# Mutations in a minibinder against lysozyme

The target is a lysozyme from Hyphomicrobiales.

Target sequence: MANRMKKGSAVAAAAVALVGGFEGLRQHAYPDPATQGQPWTICYGSTNGVKPGDYKTVAQCKALLSLELQKYAAGIEECVTVPLPDSRFVALTSFAYNVGIKAACGSSAIKLINQGKTAEGCEALLRWDKAAGIRFPGLTRRRQKERQFCLEGI

Starting binder sequence: IRALLDRIQFTFFRVALRHASKAPKMSREGREAAAERLIAAIEVARRQLERILSERGAELSPEERAEIESSLRRFRAKLEKARAKGPDIDFND

Predicted structure:
């Protein structure tokens, strides 16, 4: 369990602010665009237990995001074998939330960080700026911010 | 407007990443279904971007308009490839 991301901590607040700024907020449940049905999604991209017609307040969405980030933070702690400053931990958690923990742990970014090549690992985050072969400026902006957090303290 | 553009892009990214991670292990039938889902996701994103241009165009900075128009060109090109290649589409290309 990732105690660094516990509810109410400064690390959790930083992670919610970073991730929430990128994921966008939808207080009403909406269907998956690829299936036009399941999985239904709400808030900052949550799908677990979401039903048509669901609604959540901003506070509920932020609490849900904070809780979900604990899972991704725990996954990062399992695959990163070196100490992480808080800002780097937040950056890698945000990265994992976007690309998935399996993809994040298998990335060059995390492999390089585990080898002690921290600056190179943080730069490698920028490689994750495409979907289906299409570069997205929004992903580039997100990766650049995550790199900034990742490099802090170097 | 920036938050809406980012949400459209990140929603598409999640769908595309989900299919790209599975594609090397899929049967041909599975790849056909994945290609259909990719096409559907692109069309949703394209329609949302087109709606912004038609309904909220006056709110766009020149940079935001250029980003949308460039994204639409890339989505239209990808749709043509996906429809032509079906299960043979490179989900990471």
């Amino acid at each position: 369990m990732a105690n660094r991301m516990k509810k109410g901590s400064a690390v959790a607040a930083a992670a919610v602010a970073l991730v929430g700024g990128f994921e966008g907020l939808r207080q009403h449940a909406y269907p998956d665009p690829a299936t036009q049905g399941q999985p239904w999604t709400i808030c900052y991209g949550s799908t677990n237990g979401v039903k048509p017609g669901d609604y959540k307040t901003v506070a509920q969405c932020k609490a849900l995001l904070s809780l979900e980030l604990q899972k991704y933070a725990a996954g990062i702690e399992e695959c990163v074998t070196v100490p992480l400053p808080d800002s780097r931990f937040v950056a890698l958690t945000s990265f994992a939330y976007n690309v998935g923990i399996k993809a994040a742990c298998g990335s060059s970014a995390i492999k390089l960080i585990n080898q002690g090549k921290t600056a190179e690992g943080c730069e490698a985050l920028l490689r994750w700026d495409k979907a289906a072969g299409i570069r997205f400026p929004g992903l580039t902006r997100r990766r650049q911010k995550e790199r900034q957090f990742c490099l802090e303290g170097i | 407007i920036r938050a809406l553009l980012d949400r459209i892009q990140f929603t598409f990214f999640r769908v595309a990443l989900r299919h790209a991670s599975k594609a090397p292990k899929m049967s041909r039938e599975g790849r056909e279904a994945a290609a259909e889902r990719l096409i559907a996701a692109i069309e949703v994103a394209r329609r949302q971007l087109e709606r912004i241009l038609s309904e909220r165009g006056a709110e766009l900075s020149p940079e935001e308009r250029a980003e949308i128009e460039s994204s639409l060109r890339r989505f239209r090109a990808k749709l043509e490839k996906a429809r032509a290649k079906g299960p043979d589409i490179d989900f990471n290309d």

All structures and binding effects here come from computed models of the complex, not from measurements.

## Mutant 1: F to Y at position 12

What is the predicted impact on binding of F to Y at binder position 12?

Result: Predicted binding strength decreases, so the starting sequence remains the working design. In the binder's first helix, F12 rests against target A131, A132 and F136. Tyrosine's hydroxyl may suit this nonpolar patch poorly, but the mutant cannot be placed reliably on the target.

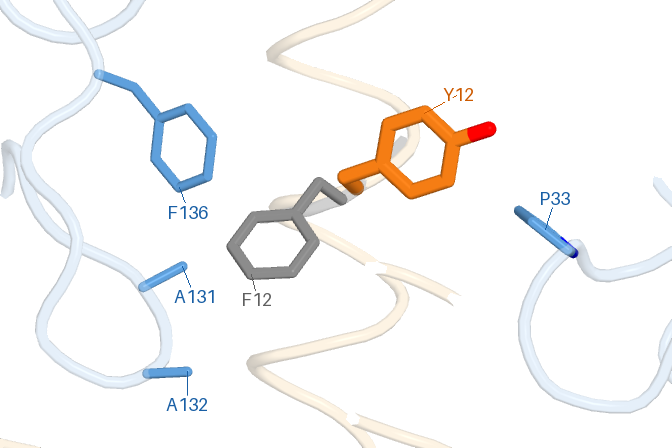
F to Y at position 12, with the old side chain gray, the new one orange, and target P33, A131, A132 and F136 blue. The close-ups each come from a single predicted structure, whose polar contacts are dashed; only those that persist from model to model count as bonds in the text.

## Mutant 2: R to Y at position 18

Is a binder with R to Y at position 18 expected to keep, gain or lose binding?

Result: It is likely to lose binding and is dropped. Binder R18, in the first helix, forms a salt bridge with target D32. Tyrosine's contacts are uncertain, but it lacks the positive charge for that pairing.

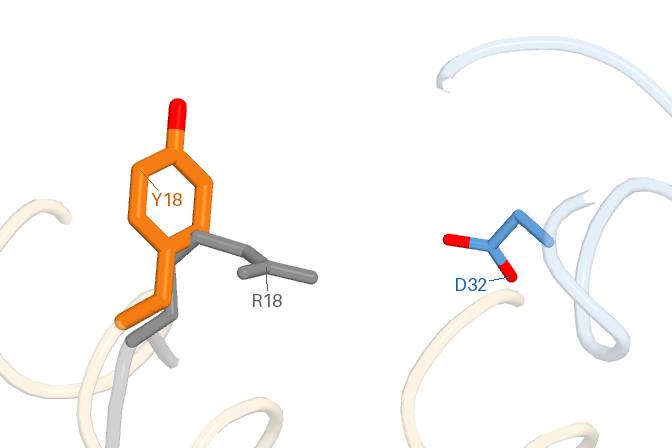
R to Y at position 18, beside target D32.

## Mutant 3: D to P at position 6, F to G at 10, R to K at 74

Do these mutations strengthen or weaken the modelled complex?

Result: They weaken it in the model and are not kept. Binder D6 pairs with target R141, binder F10 lies against target F22, G138, L139 and R142, and binder R74 touches target I134. The mutant has no dependable placement. Proline and glycine could destabilize the first helix as well as remove contacts, but the individual effects cannot be separated.

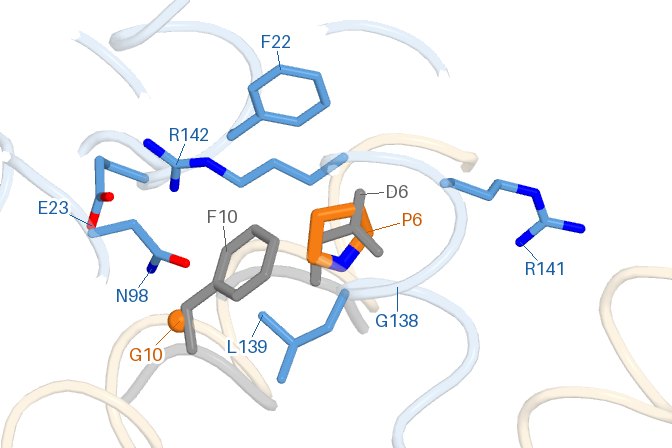
F to G at position 10 and D to P at position 6, near target F22, L139, R141 and R142.

## Mutant 4: D to E at position 6, A to Y at 16, A to W at 41

Suppose the budget covers only mutants predicted to improve binding. Does this one qualify?

Result: It doesn't; predicted binding is about flat, and the working design stays. Glutamate retains the charge that binder D6 offers target R141. Binder A16 touches target A131, and binder A41 grazes target A34. Where the larger rings would sit is unresolved, and opposing effects could be cancelling.

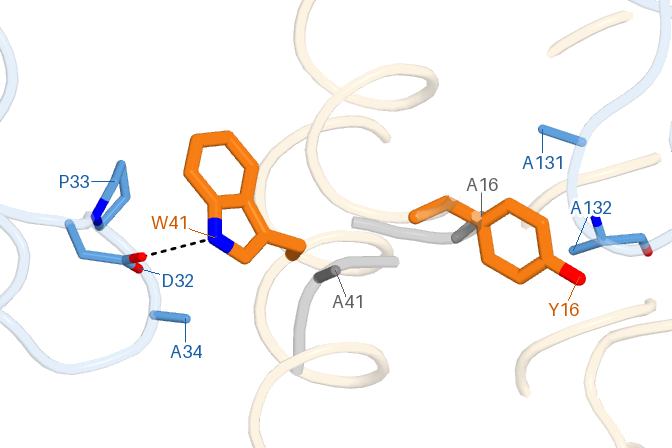
A to Y at position 16 and A to W at position 41, with target D32, P33, A34, A131 and A132.

## Mutant 5: R to E at position 7, R to G at 14, K to S at 78

How do these mutations affect predicted binding strength?

Result: Predicted strength decreases, and none is kept. Binder R7 sits near the like-charged target R26, so glutamate looks reasonable there. However, glycine cannot replace binder R14's salt bridge to target E23, and serine is much shorter than binder K78, which reaches target A132 and I134. These changes may outweigh any benefit, though the mutant's geometry is uncertain.

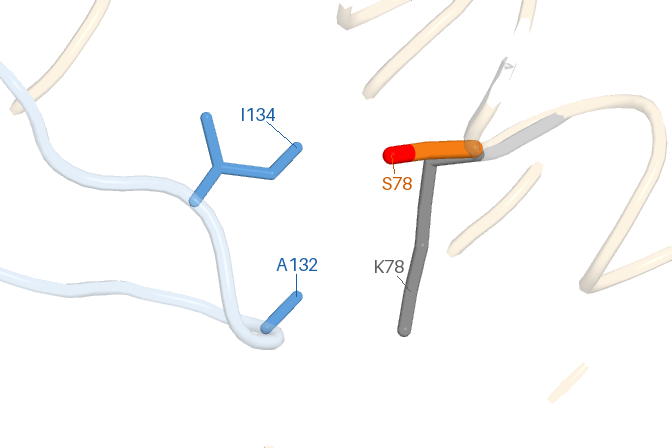
K to S at position 78 near target A132 and I134, with the mutant overlaid on the working design's pose.

## Mutant 6: D to Y at position 6, A to S at 40, E to I at 67

Should this mutant be expected to keep, gain or lose binding?

Result: It is expected to lose binding and is set aside. Binder D6 and E67, on the first and third helices, both form salt bridges with target R141, while binder A40 touches target A34. Removing both acids is a plausible cause, but no trustworthy structure confirms it, and the serine may contribute.

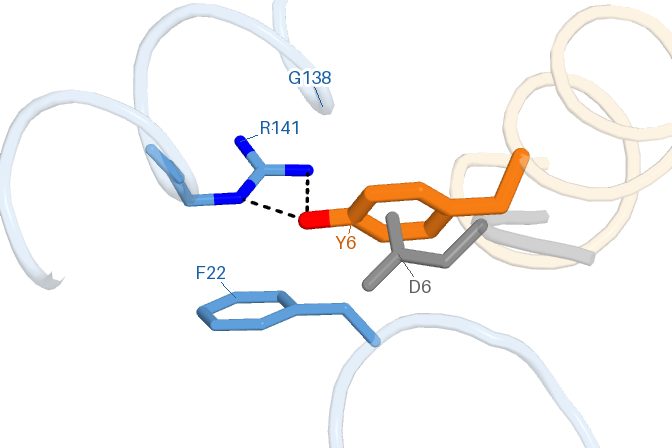
D to Y at position 6, with target F22, G138 and R141.

## Mutant 7: K to F at position 78

Does K to F at position 78 strengthen or weaken the complex?

Result: It is predicted to do neither, so the working design stands. Binder K78, in the third helix, touches target A132 and I134 and hydrogen bonds to the A132 backbone. The ring's placement is unclear, but the outcome suggests that lysine is not essential here.

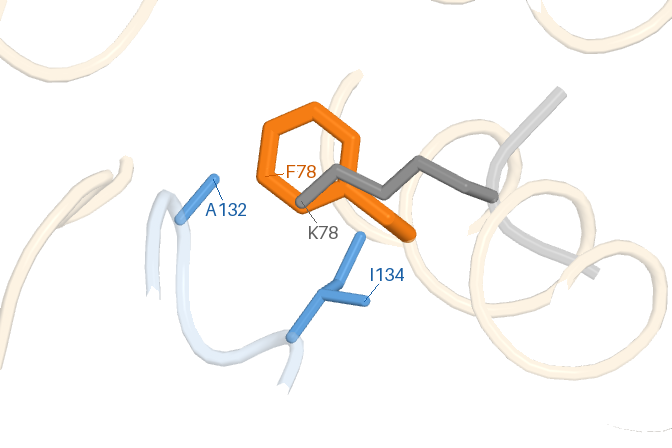
K to F at position 78, beside target A132 and I134.

## Mutant 8: R to Y at position 14

If only predicted improvements are worth making, does R to Y at position 14 qualify?

Result: It doesn't; predicted binding goes down. Binder R14, in the first helix, makes a salt bridge with target E23. The mutant's contacts cannot be read with confidence, but losing that charge pair would fit both this outcome and mutant 5.

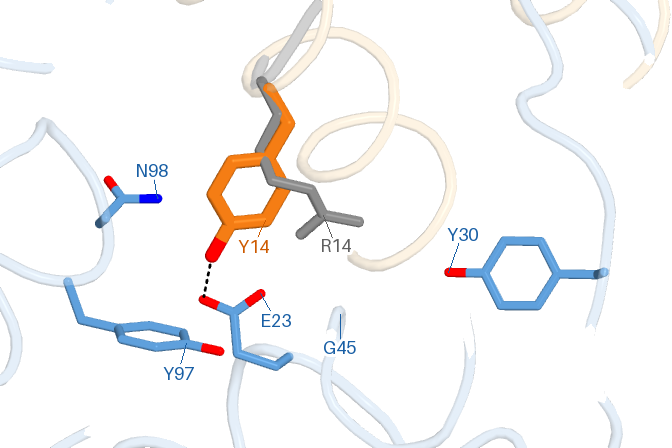
R to Y at position 14, among target E23, Y30, G45, Y97 and N98.

## Mutant 9: S to I at position 71

What does S to I at position 71 do to binding strength?

Result: Predicted binding strength increases greatly, and this becomes the working design. Binder S71, in the third helix, has no consistent target contact, whereas isoleucine meets target F136 and P137. Its branched hydrocarbon side chain probably covers a nonpolar surface that serine leaves open.

The first helix also adjusts. Binder R7 moves from the like-charged target R26 to target G24, binder R14 reaches target G45, and binder H19 hydrogen bonds to target D32, while binder T11 leaves target P33.

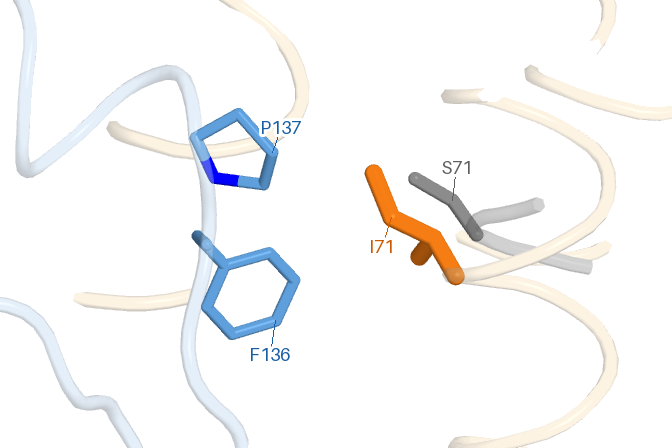
S to I at position 71, with target F136 and P137.

## Mutant 10: R to N at position 18

With R to N at position 18, is the binder likely to keep, gain or lose binding?

Result: It is predicted to lose binding, so R18 stays. In the working design, this arginine pairs with target D32 and touches target P39. The shorter, neutral asparagine makes no lasting contact, and binder R14 also loses target Y30 and G45. As in mutant 2, a long, positive side chain appears to matter.

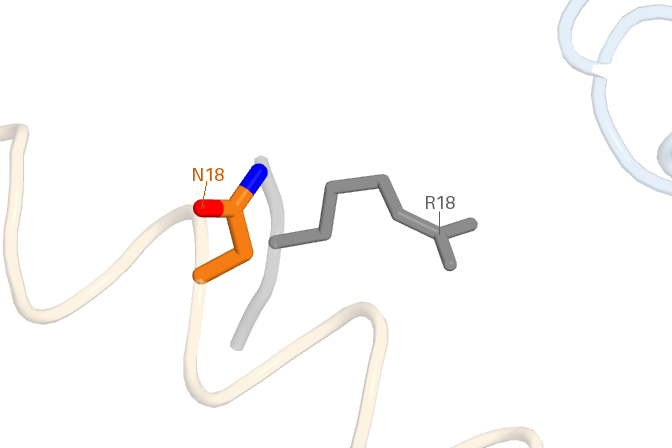
R to N at position 18, with the previous binder overlaid on the new pose.

## Mutant 11: D to L at position 93

Is the complex stronger or weaker with D to L at position 93?

Result: The modelled complex is weaker, and D93 stays. This last residue of the binder sits in a loop and only brushes target A132 and G133; leucine just brushes G133. Binder R7 loses its contact with target G24, but these small differences do not clearly explain the decline.

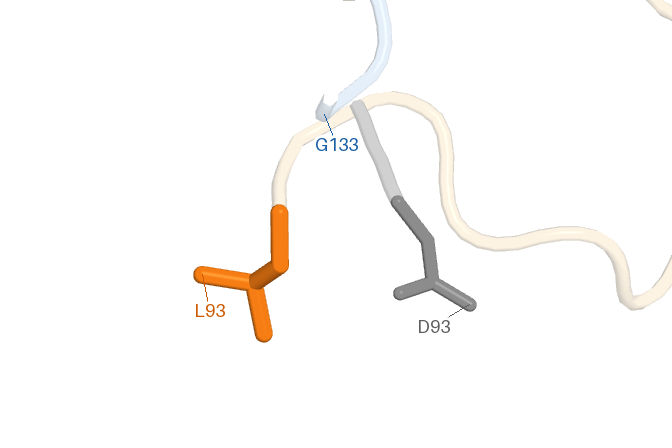
D to L at position 93, near target G133.

## Mutant 12: F to I at position 10, L to H at 17, H to I at 19

Does this combination earn a place in a budget reserved for improved binding?

Result: It does; predicted binding goes up, and all three mutations join I71 in the working design. Binder I10 keeps phenylalanine's contacts with target F22 and R142 but gives up G138 and L139. Binder H17 rests on target V99 and hydrogen bonds to its backbone, where leucine made only glancing contact. Binder I19 loses histidine's hydrogen bond to target D32 and skims target A34, which binder A41 now contacts. This mutant alone cannot show which mutation helps.

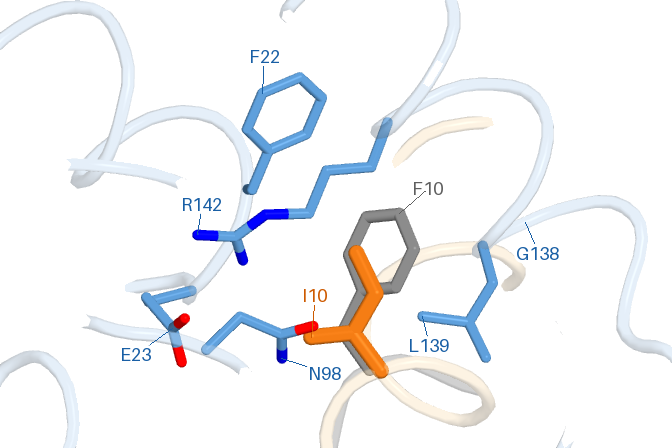
F to I at position 10, among target F22, E23, N98, G138, L139 and R142.

## Mutant 13: I to N at position 10

What is the impact of I to N at position 10 on binding strength?

Result: Computed binding strength decreases, so I10 stays. Isoleucine lies against target F22 and R142, and asparagine trades that packing for a hydrogen bond to R142. The binder also loses contacts with target P33 and A34. Since the two side chains are broadly similar in size, the site probably prefers a nonpolar one.

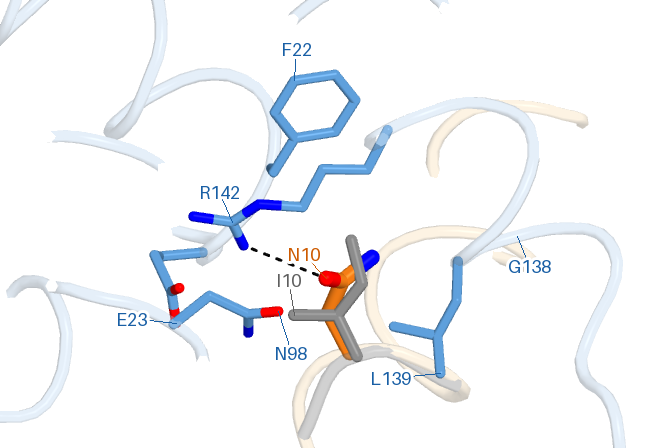
I to N at position 10, with target F22, L139 and R142 among its neighbours.

## Mutant 14: F to S at position 12, E to K at 67, R to K at 74

Is binding expected to hold, rise or fall with these mutations?

Result: It is expected to fall sharply, and the mutant is dropped. No reliable bound arrangement emerges. Serine removes the binder ring that covers target A131, A132 and F136, and binder K67 puts a positive charge where E67 paired with target R141. Both look more disruptive than the conservative swap at binder R74, beside target I134, but none is tested alone.

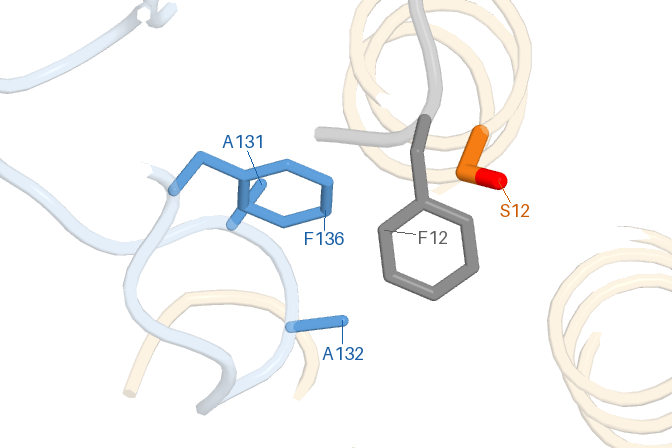
F to S at position 12, with target A131, A132 and F136.

## Mutant 15: R to K at position 18, A to M at 41, K to M at 78

Does this mutant qualify as a predicted improvement?

Result: It doesn't; predicted binding goes down, and the working design is unchanged. Binder K18 keeps arginine's charge but not its salt bridge to target D32, which pairs with binder R37 instead. Binder position 41 shifts from target A34 to P33. Binder M78 touches target A132 and I134 but loses the backbone hydrogen bond to A132. Losing R18 fits the earlier declines, though either methionine could share the cost.

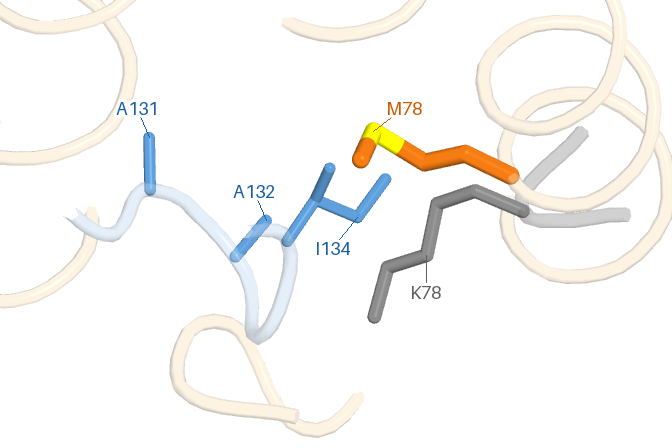
K to M at position 78, beside target A131, A132 and I134.

## Mutant 16: E to F at position 67

Does E to F at position 67 strengthen or weaken the complex?

Result: It greatly weakens the predicted complex, so E67 stays. Both side chains touch target P137, but only glutamate forms the salt bridge with target R141. Contacts with target G24, A34 and R142 are also lost elsewhere. The charge pair is probably important, consistent with mutants 6 and 14.

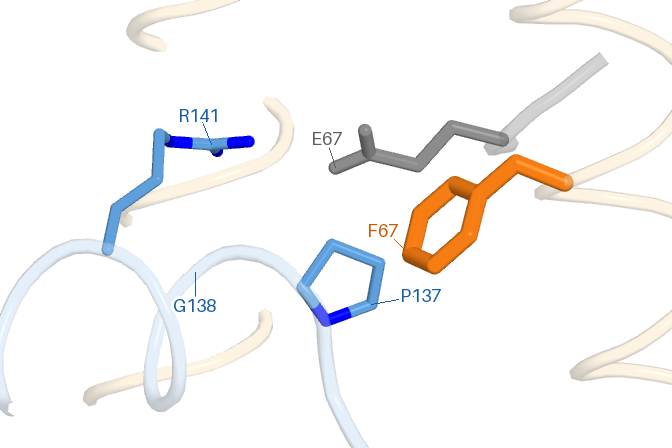
E to F at position 67, with target P137, G138 and R141.

## Mutant 17: H to L at position 17

How does H to L at position 17 affect binding strength?

Result: Predicted binding strength increases, and this becomes the working design. Restoring leucine gives up the backbone hydrogen bond but keeps the packing against target V99. Binder F13 gains target W128 and D129, and binder I10 exchanges target R142 for L139. Binder F12 loses target A131, and binder K78 loses its hydrogen bond.

Better nonpolar packing along the first helix may explain the gain. The reversal also suggests that mutant 12 owed its advantage to I10, I19 or both.

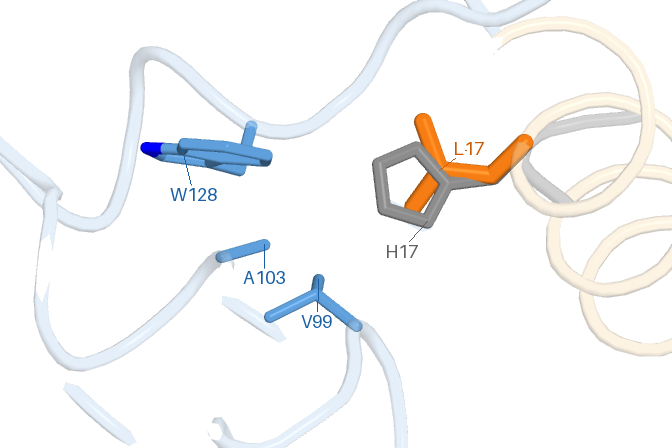
H to L at position 17, near target V99, A103 and W128.

## The final design and what the target favors

Mutant 17 is the best design overall, with far better predicted binding than the start and a confidently modelled interface. It carries F to I at position 10, H to I at position 19 and S to I at position 71.

Final binder sequence: IRALLDRIQITFFRVALRIASKAPKMSREGREAAAERLIAAIEVARRQLERILSERGAELSPEERAEIESILRRFRAKLEKARAKGPDIDFND

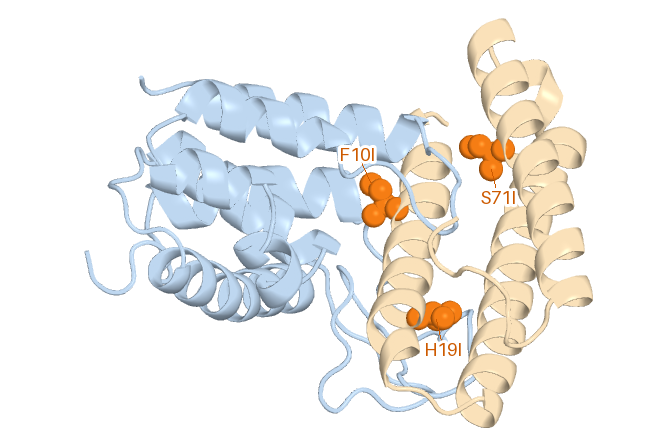
The final complex, with the target pale blue, the binder pale orange and side chains that differ from the start as orange spheres.

The predictions favor nonpolar binder side chains around target F136, supplied by F12, F75 and I71, whose introduction gives the largest gain. Along the binder's first helix, they favor a nonpolar residue at position 10 against target F22 and leucine at position 17 against target V99. Binder F13, never mutated here, nestles among target V99, W128 and L139.

They also favor matched charges: binder R14 for target E23, binder R18 for target D32, and binder E67 for target R141, with D6 alongside. Binder position 78 appears more tolerant.

The models argue against removing the charge at binder positions 14, 18 or 67, adding polarity at 10 or 12, or replacing D93 with leucine. At positions 10 and 17, they prefer a nonpolar side chain to a polar one that adds a hydrogen bond.